# Refining a nanobody against SulA

The starting design is a nanobody (VHH) modelled against the cell division inhibitor SulA from Simiduia.

Target sequence: MNIAAHTHNQPLARKAPAVERCRSTRLTELVVPNAEQHTLLLPMLQYLSNQHKDRWVTIISDKAVSQRWLKEQGVNVNTIRVIQAQHVNDALWMTWEAVANGTSHTVIAELGVQTQTVIRELEQAADEGDCRVVLVRSR

Starting nanobody: QVQLVESGGGLVQPGGRLRLSCAASGFTVSKYAMQWYRQSPGTERELVAAILEPLGYIDYGDSVKGRFTISRDNAKTTVYLEMNSLKPEDTATYYCSARRNYQRYWGRGTQVTVSS

In silico complex, binder last:
């Protein structure tokens, strides 16, 4: 139902620090049982939302994510942005943009099963943007 | 200013073929996600094809896989949709779409009618 997410309450964005050429990848895949992905990720969001407050934690999902609920769970919502994508092609593109452009220190995305070619391109983007990528999917 | 103009639509018999073009102005298409959508009266717009560079990703809607091909010509800032083996069910208004910076842009659409 949701239209693309809006980043109304963003912190001051800074460009990423220089990327070290010898670093390889910052991408992790998490395969969680069933549809309880956000609940299992909550401690991670609590921690990440208080890291490097000069850049975003960006969440890309086909589901609505309640920022009110996240705040009630102890997440610092002032450093989180949620981008809702209805089609996987939009989610992939917006994930790549968010990872590559240096404005996020972490991107968490629900992209389903992806080919190794897509994964490698996201890893390359993560190096360029000095960004950690967490891909979450269900079995 | 982003502008997208579709062309190449028309009336064609079942089994026929058409090529749609989307001329982009105000941007370089290699820096945008480019898609084709279609809409029949009384239905929601549905994805037909997407080309996402630099991801090296191309995808198609299930109903058109194997019959349609999306491609791009960076020298002309144009995205194409080759449509083969057309069926009456492919009758729709076809829209070109571009996405960047979490914004989506639409063309005016071009009509494709598949009828005997």
């Amino acid at each position: 139902m949701n239209i693309a997410a809006h980043t109304h309450n963003q912190p001051l964005a800074r460009k990423a620090p220089a990327v070290e050429r010898c670093r390889s990848t910052r991408l992790t895949e998490l395969v969680v049982p069933n549809a309880e992905q956000h609940t299992l990720l909550l401690p991670m969001l609590q921690y990440l939302s208080n890291q490097h407050k000069d850049r975003w934690v960006t969440i890309i999902s086909d589901k609505a994510v309640s920022q009110r609920w996240l705040k009630e769970q102890g997440v610092n919502v002032n450093t989180i942005r949620v981008i809702q994508a209805q089609h996987v092609n939009d989610a992939l593109w917006m994930t790549w943009e968010a990872v590559a452009n240096g404005t996020s220190h972490t991107v968490i995305a629900e992209l389903g099963v992806q080919t190794q070619t897509v994964i490698r391109e996201l890893e390359q983007a993560a190096d360029e943007g000095d960004c950690r990528v967490v891909l979450v999917r269900s079995r | 200013q982003v502008q997208l103009v579709e062309s190449g639509g028309g009336l064609v018999q079942p089994g026929g073929r058409l090529r749609l073009s989307c001329a982009a102005s105000g941007f370089t298409v290699s820096k945008y996600a480019m898609q084709w959508y279609r809409q029949s009266p009384g239905t929601e717009r549905e994805l037909v094809a997407a080309i996402l560079e630099p991801l090296g990703y191309i995808d198609y809607g299930d109903s058109v896989k194997g019959r349609f091909t999306i491609s791009r010509d960076n020298a002309k800032t144009t995205v194409y949709l080759e449509m083969n083996s057309l069926k009456p069910e492919d009758t729709a208004t076809y829209y070109c779409s571009a996405r960047r910076n979490y914004q989506r842009y639409w063309g005016r659409g071009t009509q494709v009618t598949v009828s005997s």

Numbering runs sequentially along each chain, without an antibody scheme, and residues belong to the nanobody unless identified as SulA's. All structures and binding effects here are computed, not measured.

The nanobody sits mainly on one SulA helix. In CDR2, Leu52, Pro54, Leu55 and Tyr57 cover a hydrophobic patch formed by SulA Leu92, Trp93, Trp96, Val118 and Leu122. In CDR1, Ala33 rests on SulA Trp93, and Gln35 hydrogen-bonds to SulA Asn89 and Asp90. In CDR3, Arg99 and Arg104 form salt bridges with SulA Asp90, while Tyr102 lies against SulA Ile83 and Met94.

Each variant is built from and compared with the reference, the best design so far.

## 1. Positions 31 and 50

This variant has tyrosine in place of Lys31, which grazes SulA Trp93, and leucine in place of Ala50, which contacts SulA Asn89. Predicted affinity decreases sharply. No reliable binding mode emerges, so the contacts cannot show which mutation is responsible.

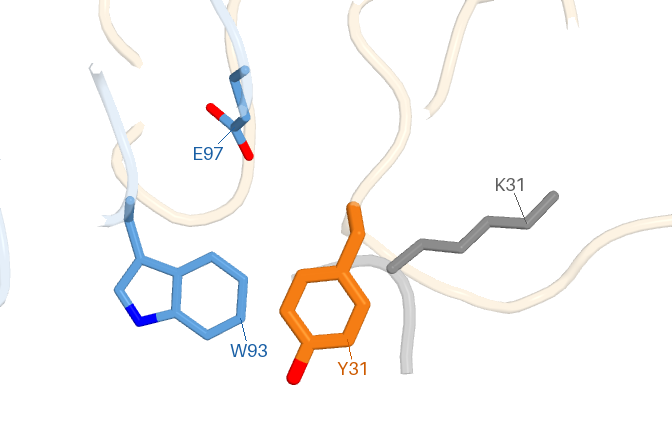
Tyrosine (orange) in place of Lys31 (gray), with SulA Trp93 and Glu97 (blue). Only one of the repeated predictions is pictured each time, with dashes for its possible hydrogen bonds; only those that persist from model to model count as bonds in the text.

## 2. Position 33

Glutamine goes in place of Ala33, whose methyl group meets SulA Trp93. The variant underperforms in silico. Gln33 keeps that contact and hydrogen-bonds to SulA Asn89 and Asp90, but Arg99 loses its salt bridge and Tyr57 leaves SulA Val118. The new bonds may not repay those losses.

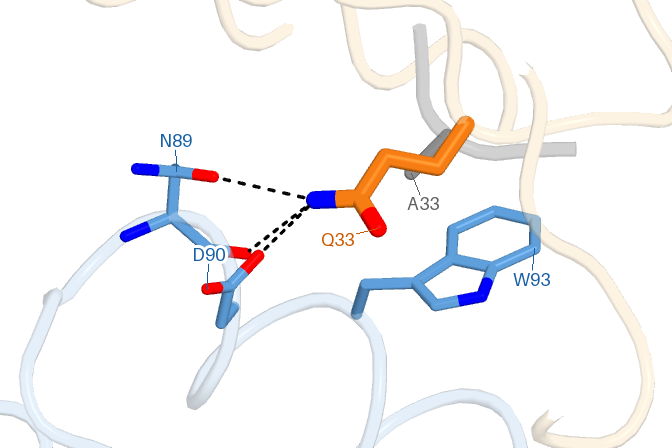
Glutamine in place of Ala33, with SulA Asn89, Asp90 and Trp93.

## 3. Positions 54 and 55

Tyrosine in place of Pro54 accompanies tryptophan in place of Leu55. The original pair covers SulA Leu92, Trp93, Trp96 and Leu122. In silico, the variant underperforms badly. Its placement is uncertain, perhaps because the adjacent rings are too bulky for this patch.

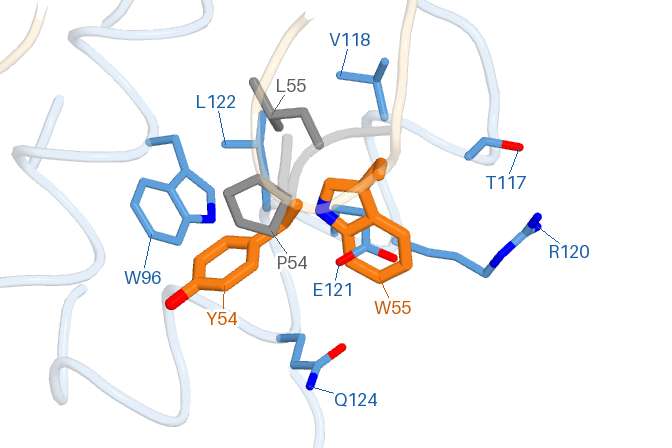
Tyrosine in place of Pro54 and tryptophan in place of Leu55, overlaid on the reference pose near SulA Trp96, Glu121 and Leu122.

## 4. Position 52

Isoleucine stands in place of Leu52, which touches SulA Asn89, Leu92 and Trp93. Predicted affinity increases, and this variant becomes the reference.

Ile52 keeps the same partners. Elsewhere, Lys31 reaches SulA Trp96, Leu55 takes over SulA Val118 from Tyr57, and Tyr102 hydrogen-bonds to SulA Arg81, although Gln35 loses its bond to SulA Asp90. Branching closer to the backbone may reseat the loops while preserving hydrophobic volume.

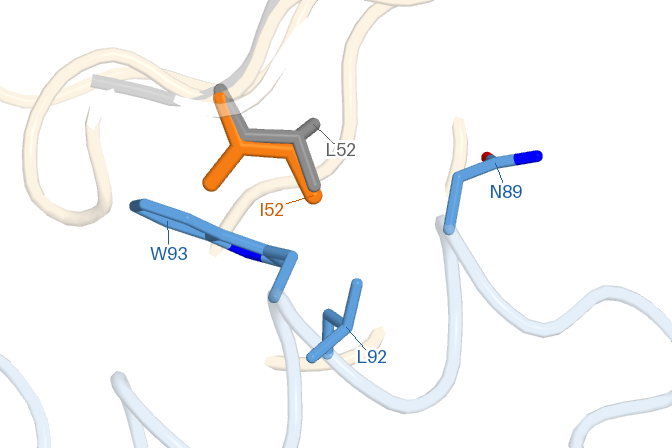
Isoleucine in place of Leu52, with SulA Asn89, Leu92 and Trp93.

## 5. Positions 35 and 57

Methionine goes in place of Gln35, now only brushing SulA Asn89 and Asp90, and leucine in place of Tyr57, which lies on SulA Asn89 and Leu92. A large decrease in predicted affinity follows.

Met35 contacts SulA Asn89 and Asp59 hydrogen-bonds to it, but Leu57 scarcely reaches the tyrosine's partners. Lys31, Ala50 and Ile52 also lose packing, suggesting a looser interface.

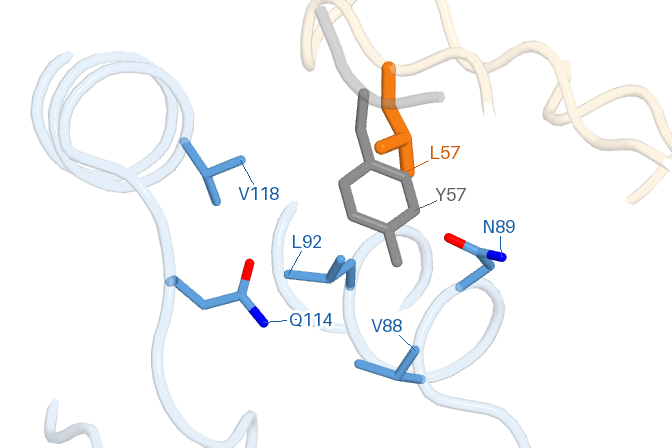
Leucine in place of Tyr57, with SulA Asn89, Leu92 and Val118.

## 6. Positions 33 and 54

Valine appears in place of both Ala33, on SulA Trp93, and Pro54, on SulA Trp93 and Trp96. The variant greatly underperforms in silico and has no dependable orientation. Crowding at position 33 or losing proline's backbone restraint could each contribute.

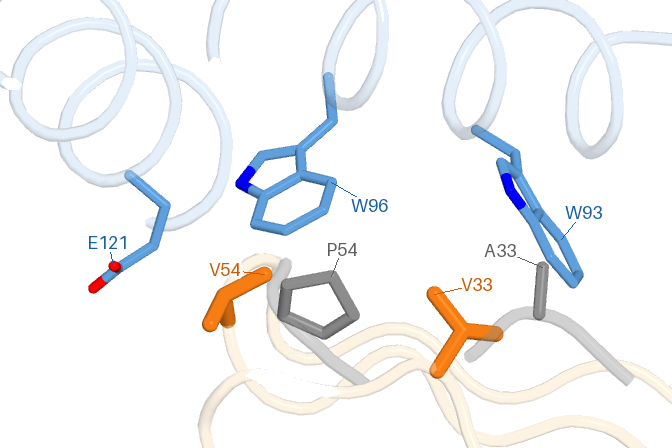
Valine in place of Ala33 and Pro54, with SulA Trp93, Trp96 and Glu121.

## 7. Position 57

Leucine in place of Tyr57 now comes alone, removing the ring from SulA Asn89 and Leu92. Predicted affinity decreases steeply, so this mutation could by itself account for the drop in variant 5.

Leu57 contacts SulA Val118 and Asp59 bonds to SulA Asn89, but Ala50, Ile52 and Leu55 lose packing. The tyrosine seems to help seat its CDR2 neighbours.

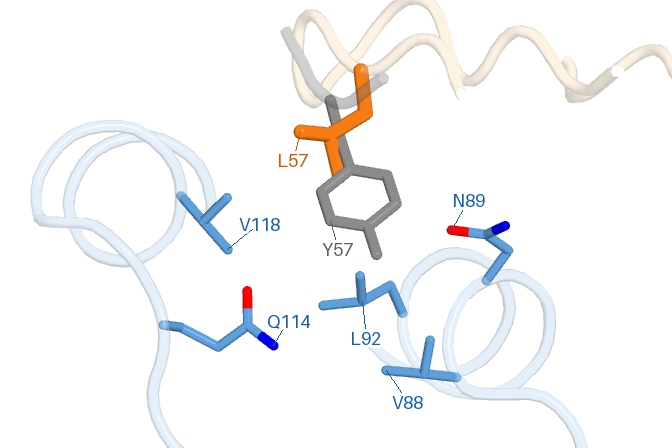
Leucine in place of Tyr57, near SulA Val88, Asn89, Leu92 and Val118.

## 8. Position 57

Methionine in place of Tyr57 offers SulA Asn89 and Leu92 a flexible chain. This variant underperforms by a wide margin in silico. It cannot be placed with confidence, and hydrophobicity alone appears insufficient at this position.

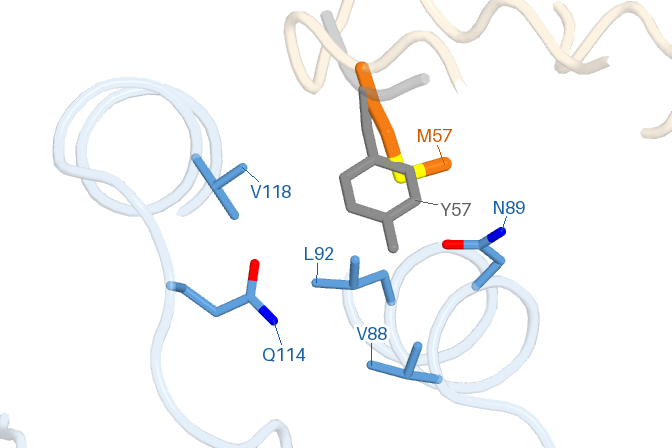
Methionine in place of Tyr57, with SulA Asn89, Leu92 and Val118.

## 9. Position 52

Alanine in place of Ile52 shortens the side chain that meets SulA Asn89, Leu92 and Trp93. Predicted affinity decreases greatly. The modelled complex is unreliable, plausibly because a methyl group leaves the patch underfilled.

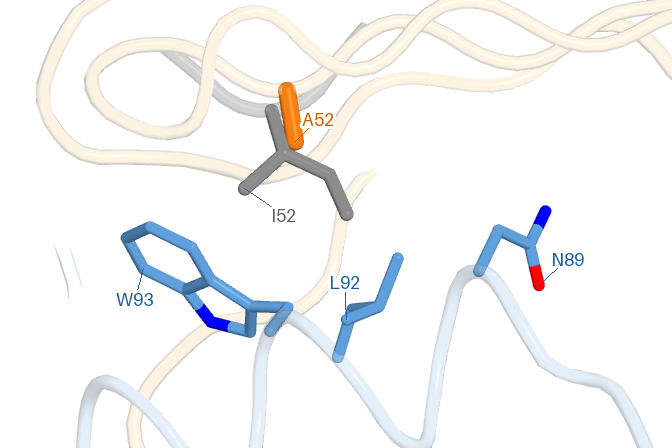
Alanine in place of Ile52, with SulA Asn89, Leu92 and Trp93.

## 10. Position 35

Arginine goes in place of Gln35, which lightly touches SulA Asn89 and Asp90. In silico, it underperforms severely, with no settled binding mode. Although the nearby aspartate offers an opposite charge, arginine may be too long to fit.

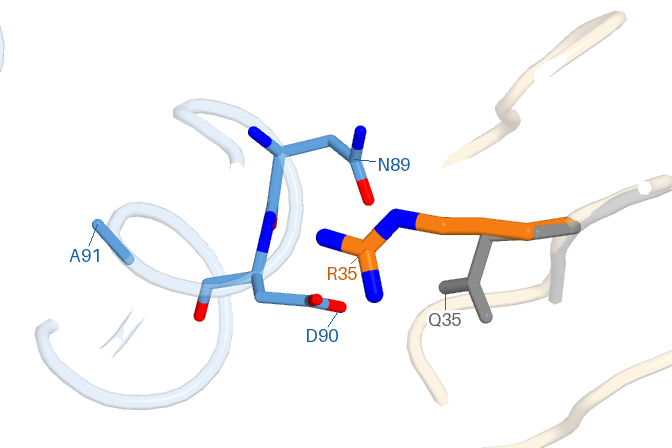
Arginine in place of Gln35, overlaid on the reference pose near SulA Asn89, Asp90 and Ala91.

## 11. Position 56

Serine stands in place of Gly56, which has no persistent target contact. The variant outperforms the reference in silico and replaces it. Ser56 only grazes SulA Thr117 and Glu121, so its contacts hardly explain the gain. Reduced loop flexibility is one possibility.

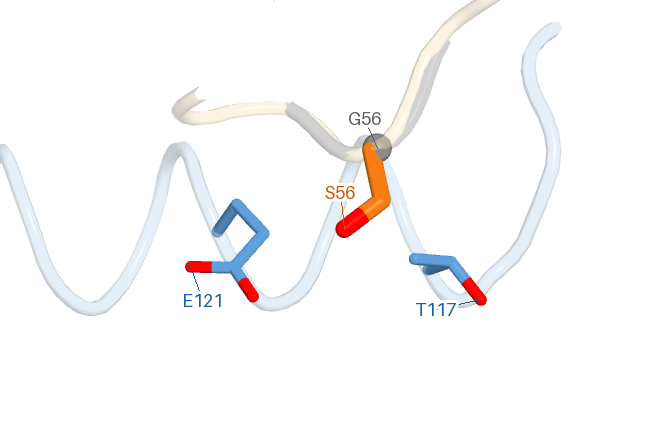
Serine in place of Gly56, with SulA Thr117 and Glu121.

## 12. Position 57

With Ser56 present, leucine again goes in place of Tyr57, the ring on SulA Asn89 and Leu92. Predicted affinity decreases. Leu57 merely skims the target, and although Asp59 bonds to SulA Asn89, Ile52 loses SulA Leu92 and Leu55 loses SulA Glu121. The loop apparently still needs the ring.

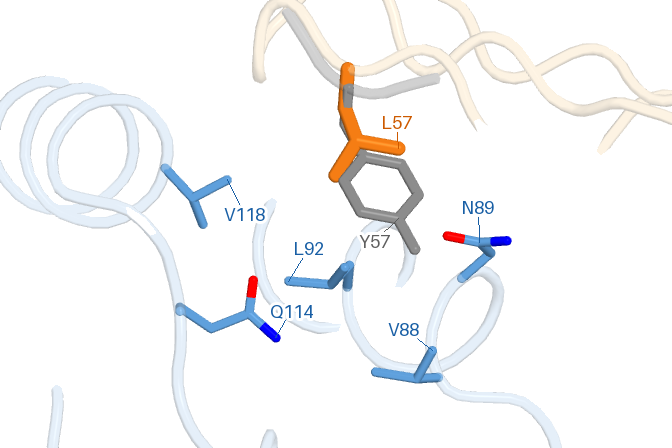
Leucine in place of Tyr57, beside SulA Asn89, Leu92, Gln114 and Val118.

## 13. Positions 33 and 101

This variant has proline in place of Ala33, on SulA Trp93, and lysine in place of Asn101, which shares a backbone hydrogen bond with SulA Glu97. It underperforms heavily in silico, and its position is unresolved. Proline may distort CDR1, but the mutations' effects cannot be separated.

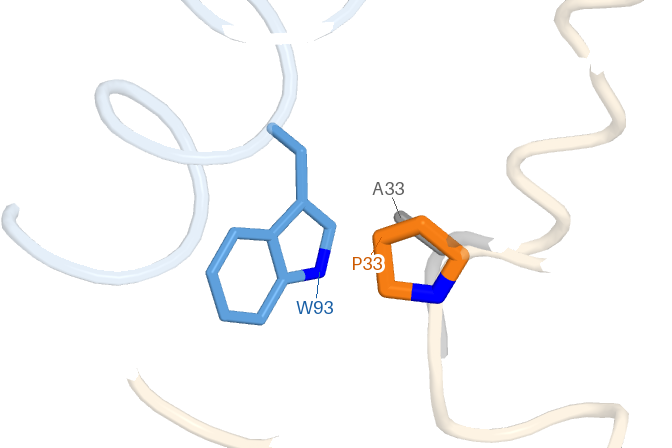
Proline in place of Ala33, with SulA Trp93.

## 14. Position 52

Phenylalanine in place of Ile52 brings a ring to the contact with SulA Asn89, Leu92 and Trp93. The decrease in predicted affinity is large. No trustworthy complex results. Taken with alanine, this suggests a space suited to a medium-sized side chain.

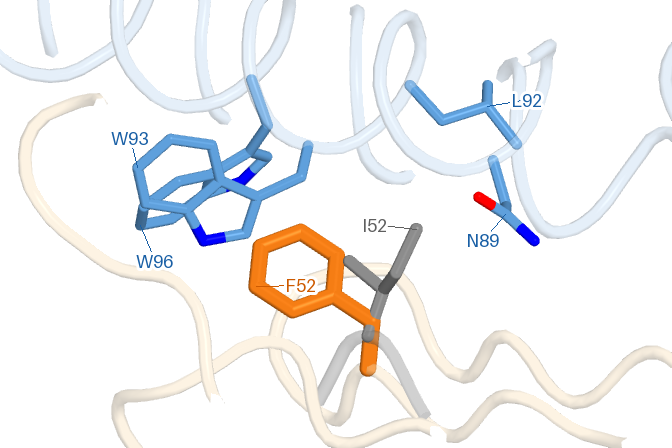
Phenylalanine in place of Ile52, with SulA Asn89, Leu92, Trp93 and Trp96.

## 15. Position 35

Alanine goes in place of Gln35, which in this reference just brushes SulA Asn89. The variant underperforms in silico. Ala35 makes no lasting target contact. So little contact is lost that glutamine may also serve to support neighbouring side chains.

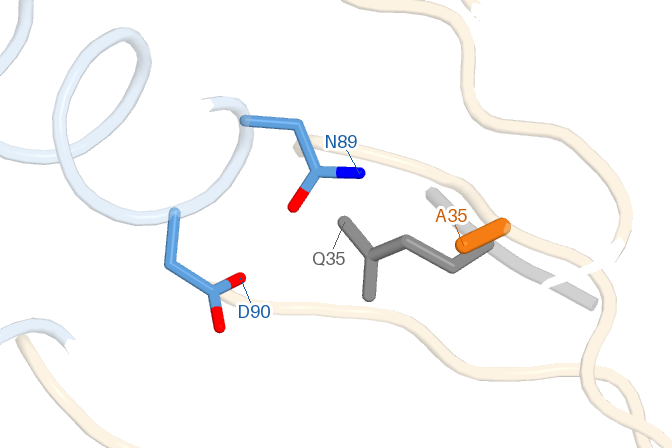
Alanine in place of Gln35, with SulA Asn89 and Asp90.

## 16. Position 102

Valine stands in place of Tyr102, which hydrogen-bonds to SulA Arg81 and Asn101 and spreads across SulA Arg81, Ile83, Met94, Glu97 and Ala98. Predicted affinity decreases drastically.

Val102 retains only SulA Ile83, although the nanobody's Asn101 gains packing against SulA Glu97. Valine's shorter reach and lack of a hydroxyl probably explain the loss.

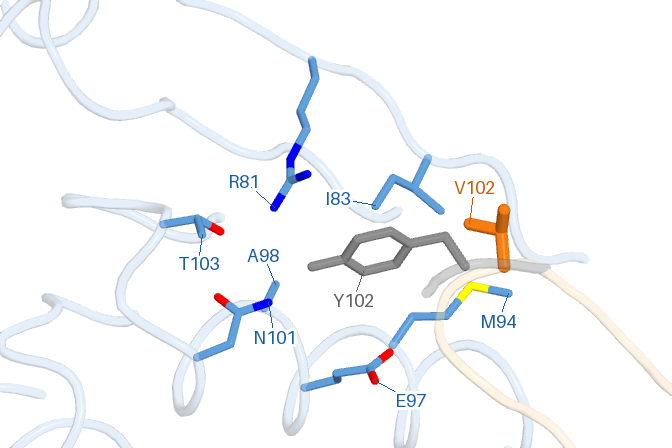
Valine in place of Tyr102, with SulA Arg81, Ile83, Met94 and Glu97.

## 17. Positions 31 and 52

Threonine goes in place of Lys31, on SulA Trp96, and tryptophan in place of Ile52, on SulA Asn89, Leu92 and Trp93. In silico, the pair underperforms by far, yielding no credible binding mode. Crowding by Trp52 would agree with variant 14, though Thr31 may contribute.

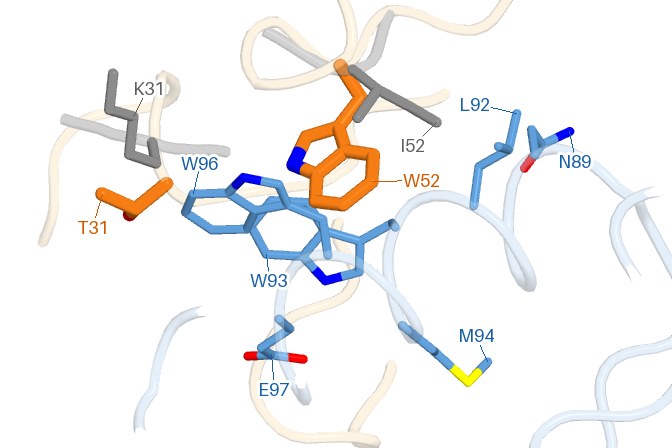
Threonine in place of Lys31 and tryptophan in place of Ile52, overlaid on the reference pose near SulA Leu92, Trp93 and Trp96.

## 18. Positions 33 and 99

Glutamine in place of Ala33 accompanies tryptophan in place of Arg99. The alanine touches SulA Trp93, while the arginine lies along SulA Trp93 and Met94 and forms a salt bridge with SulA Asp90. Predicted affinity increases, and both mutations are kept.

Gln33 rests on SulA Trp93. Trp99 preserves arginine's packing and its backbone hydrogen bond with SulA Trp93, and exchanges the salt bridge for a hydrogen bond. Gln35 bonds to SulA Asp90 again, and Tyr57 and Asp59 bond to SulA Asn89, while Ile52 and Tyr102 give up some contacts.

Gln33 alone lowers predicted affinity in variant 2, where Arg99 loses its salt bridge. Tryptophan may remove that conflict or be favourable in itself, but no variant isolates it.

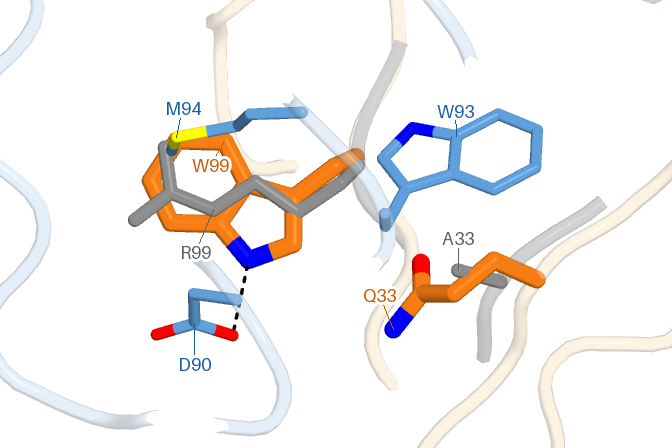
Glutamine in place of Ala33 and tryptophan in place of Arg99, with SulA Asp90, Trp93 and Met94.

## What SulA wants from a binder

The best design is variant 18, carrying Gln33, Ile52, Ser56 and Trp99. It far outperforms the starting design in silico, and its interface is modelled with confidence.

Final nanobody: QVQLVESGGGLVQPGGRLRLSCAASGFTVSKYQMQWYRQSPGTERELVAAIIEPLSYIDYGDSVKGRFTISRDNAKTTVYLEMNSLKPEDTATYYCSAWRNYQRYWGRGTQVTVSS

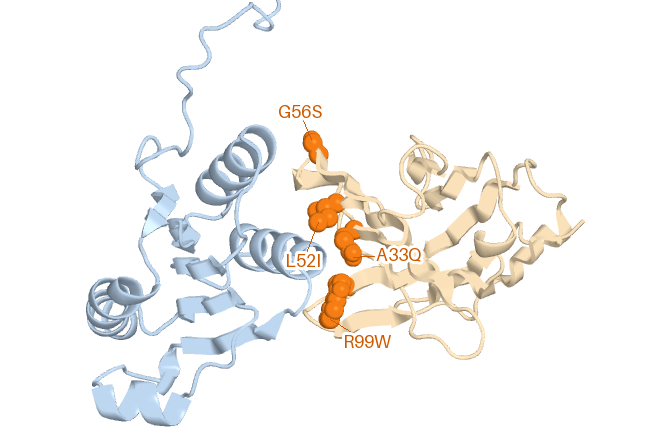
The final complex, with SulA pale blue, the nanobody pale orange and mutated side chains as orange spheres.

The predictions favor a closely fitted hydrophobic cover for SulA Leu92, Trp93 and Trp96, built from a medium, branched side chain at position 52, preferably isoleucine, alongside Pro54 and Leu55. Serine is preferred to glycine at 56. Tyrosines at 57 and 102 combine broad packing with hydrogen bonds, to SulA Asn89 and Arg81 respectively.

Around SulA Asp90, the predictions favor polar partners of suitable reach: Gln35, Arg104 and Trp99, the last in combination with Gln33. They argue against alanine or aromatic rings at 52, paired large rings at 54 and 55, alanine or arginine at 35, and exchanging either tyrosine for a smaller nonpolar side chain.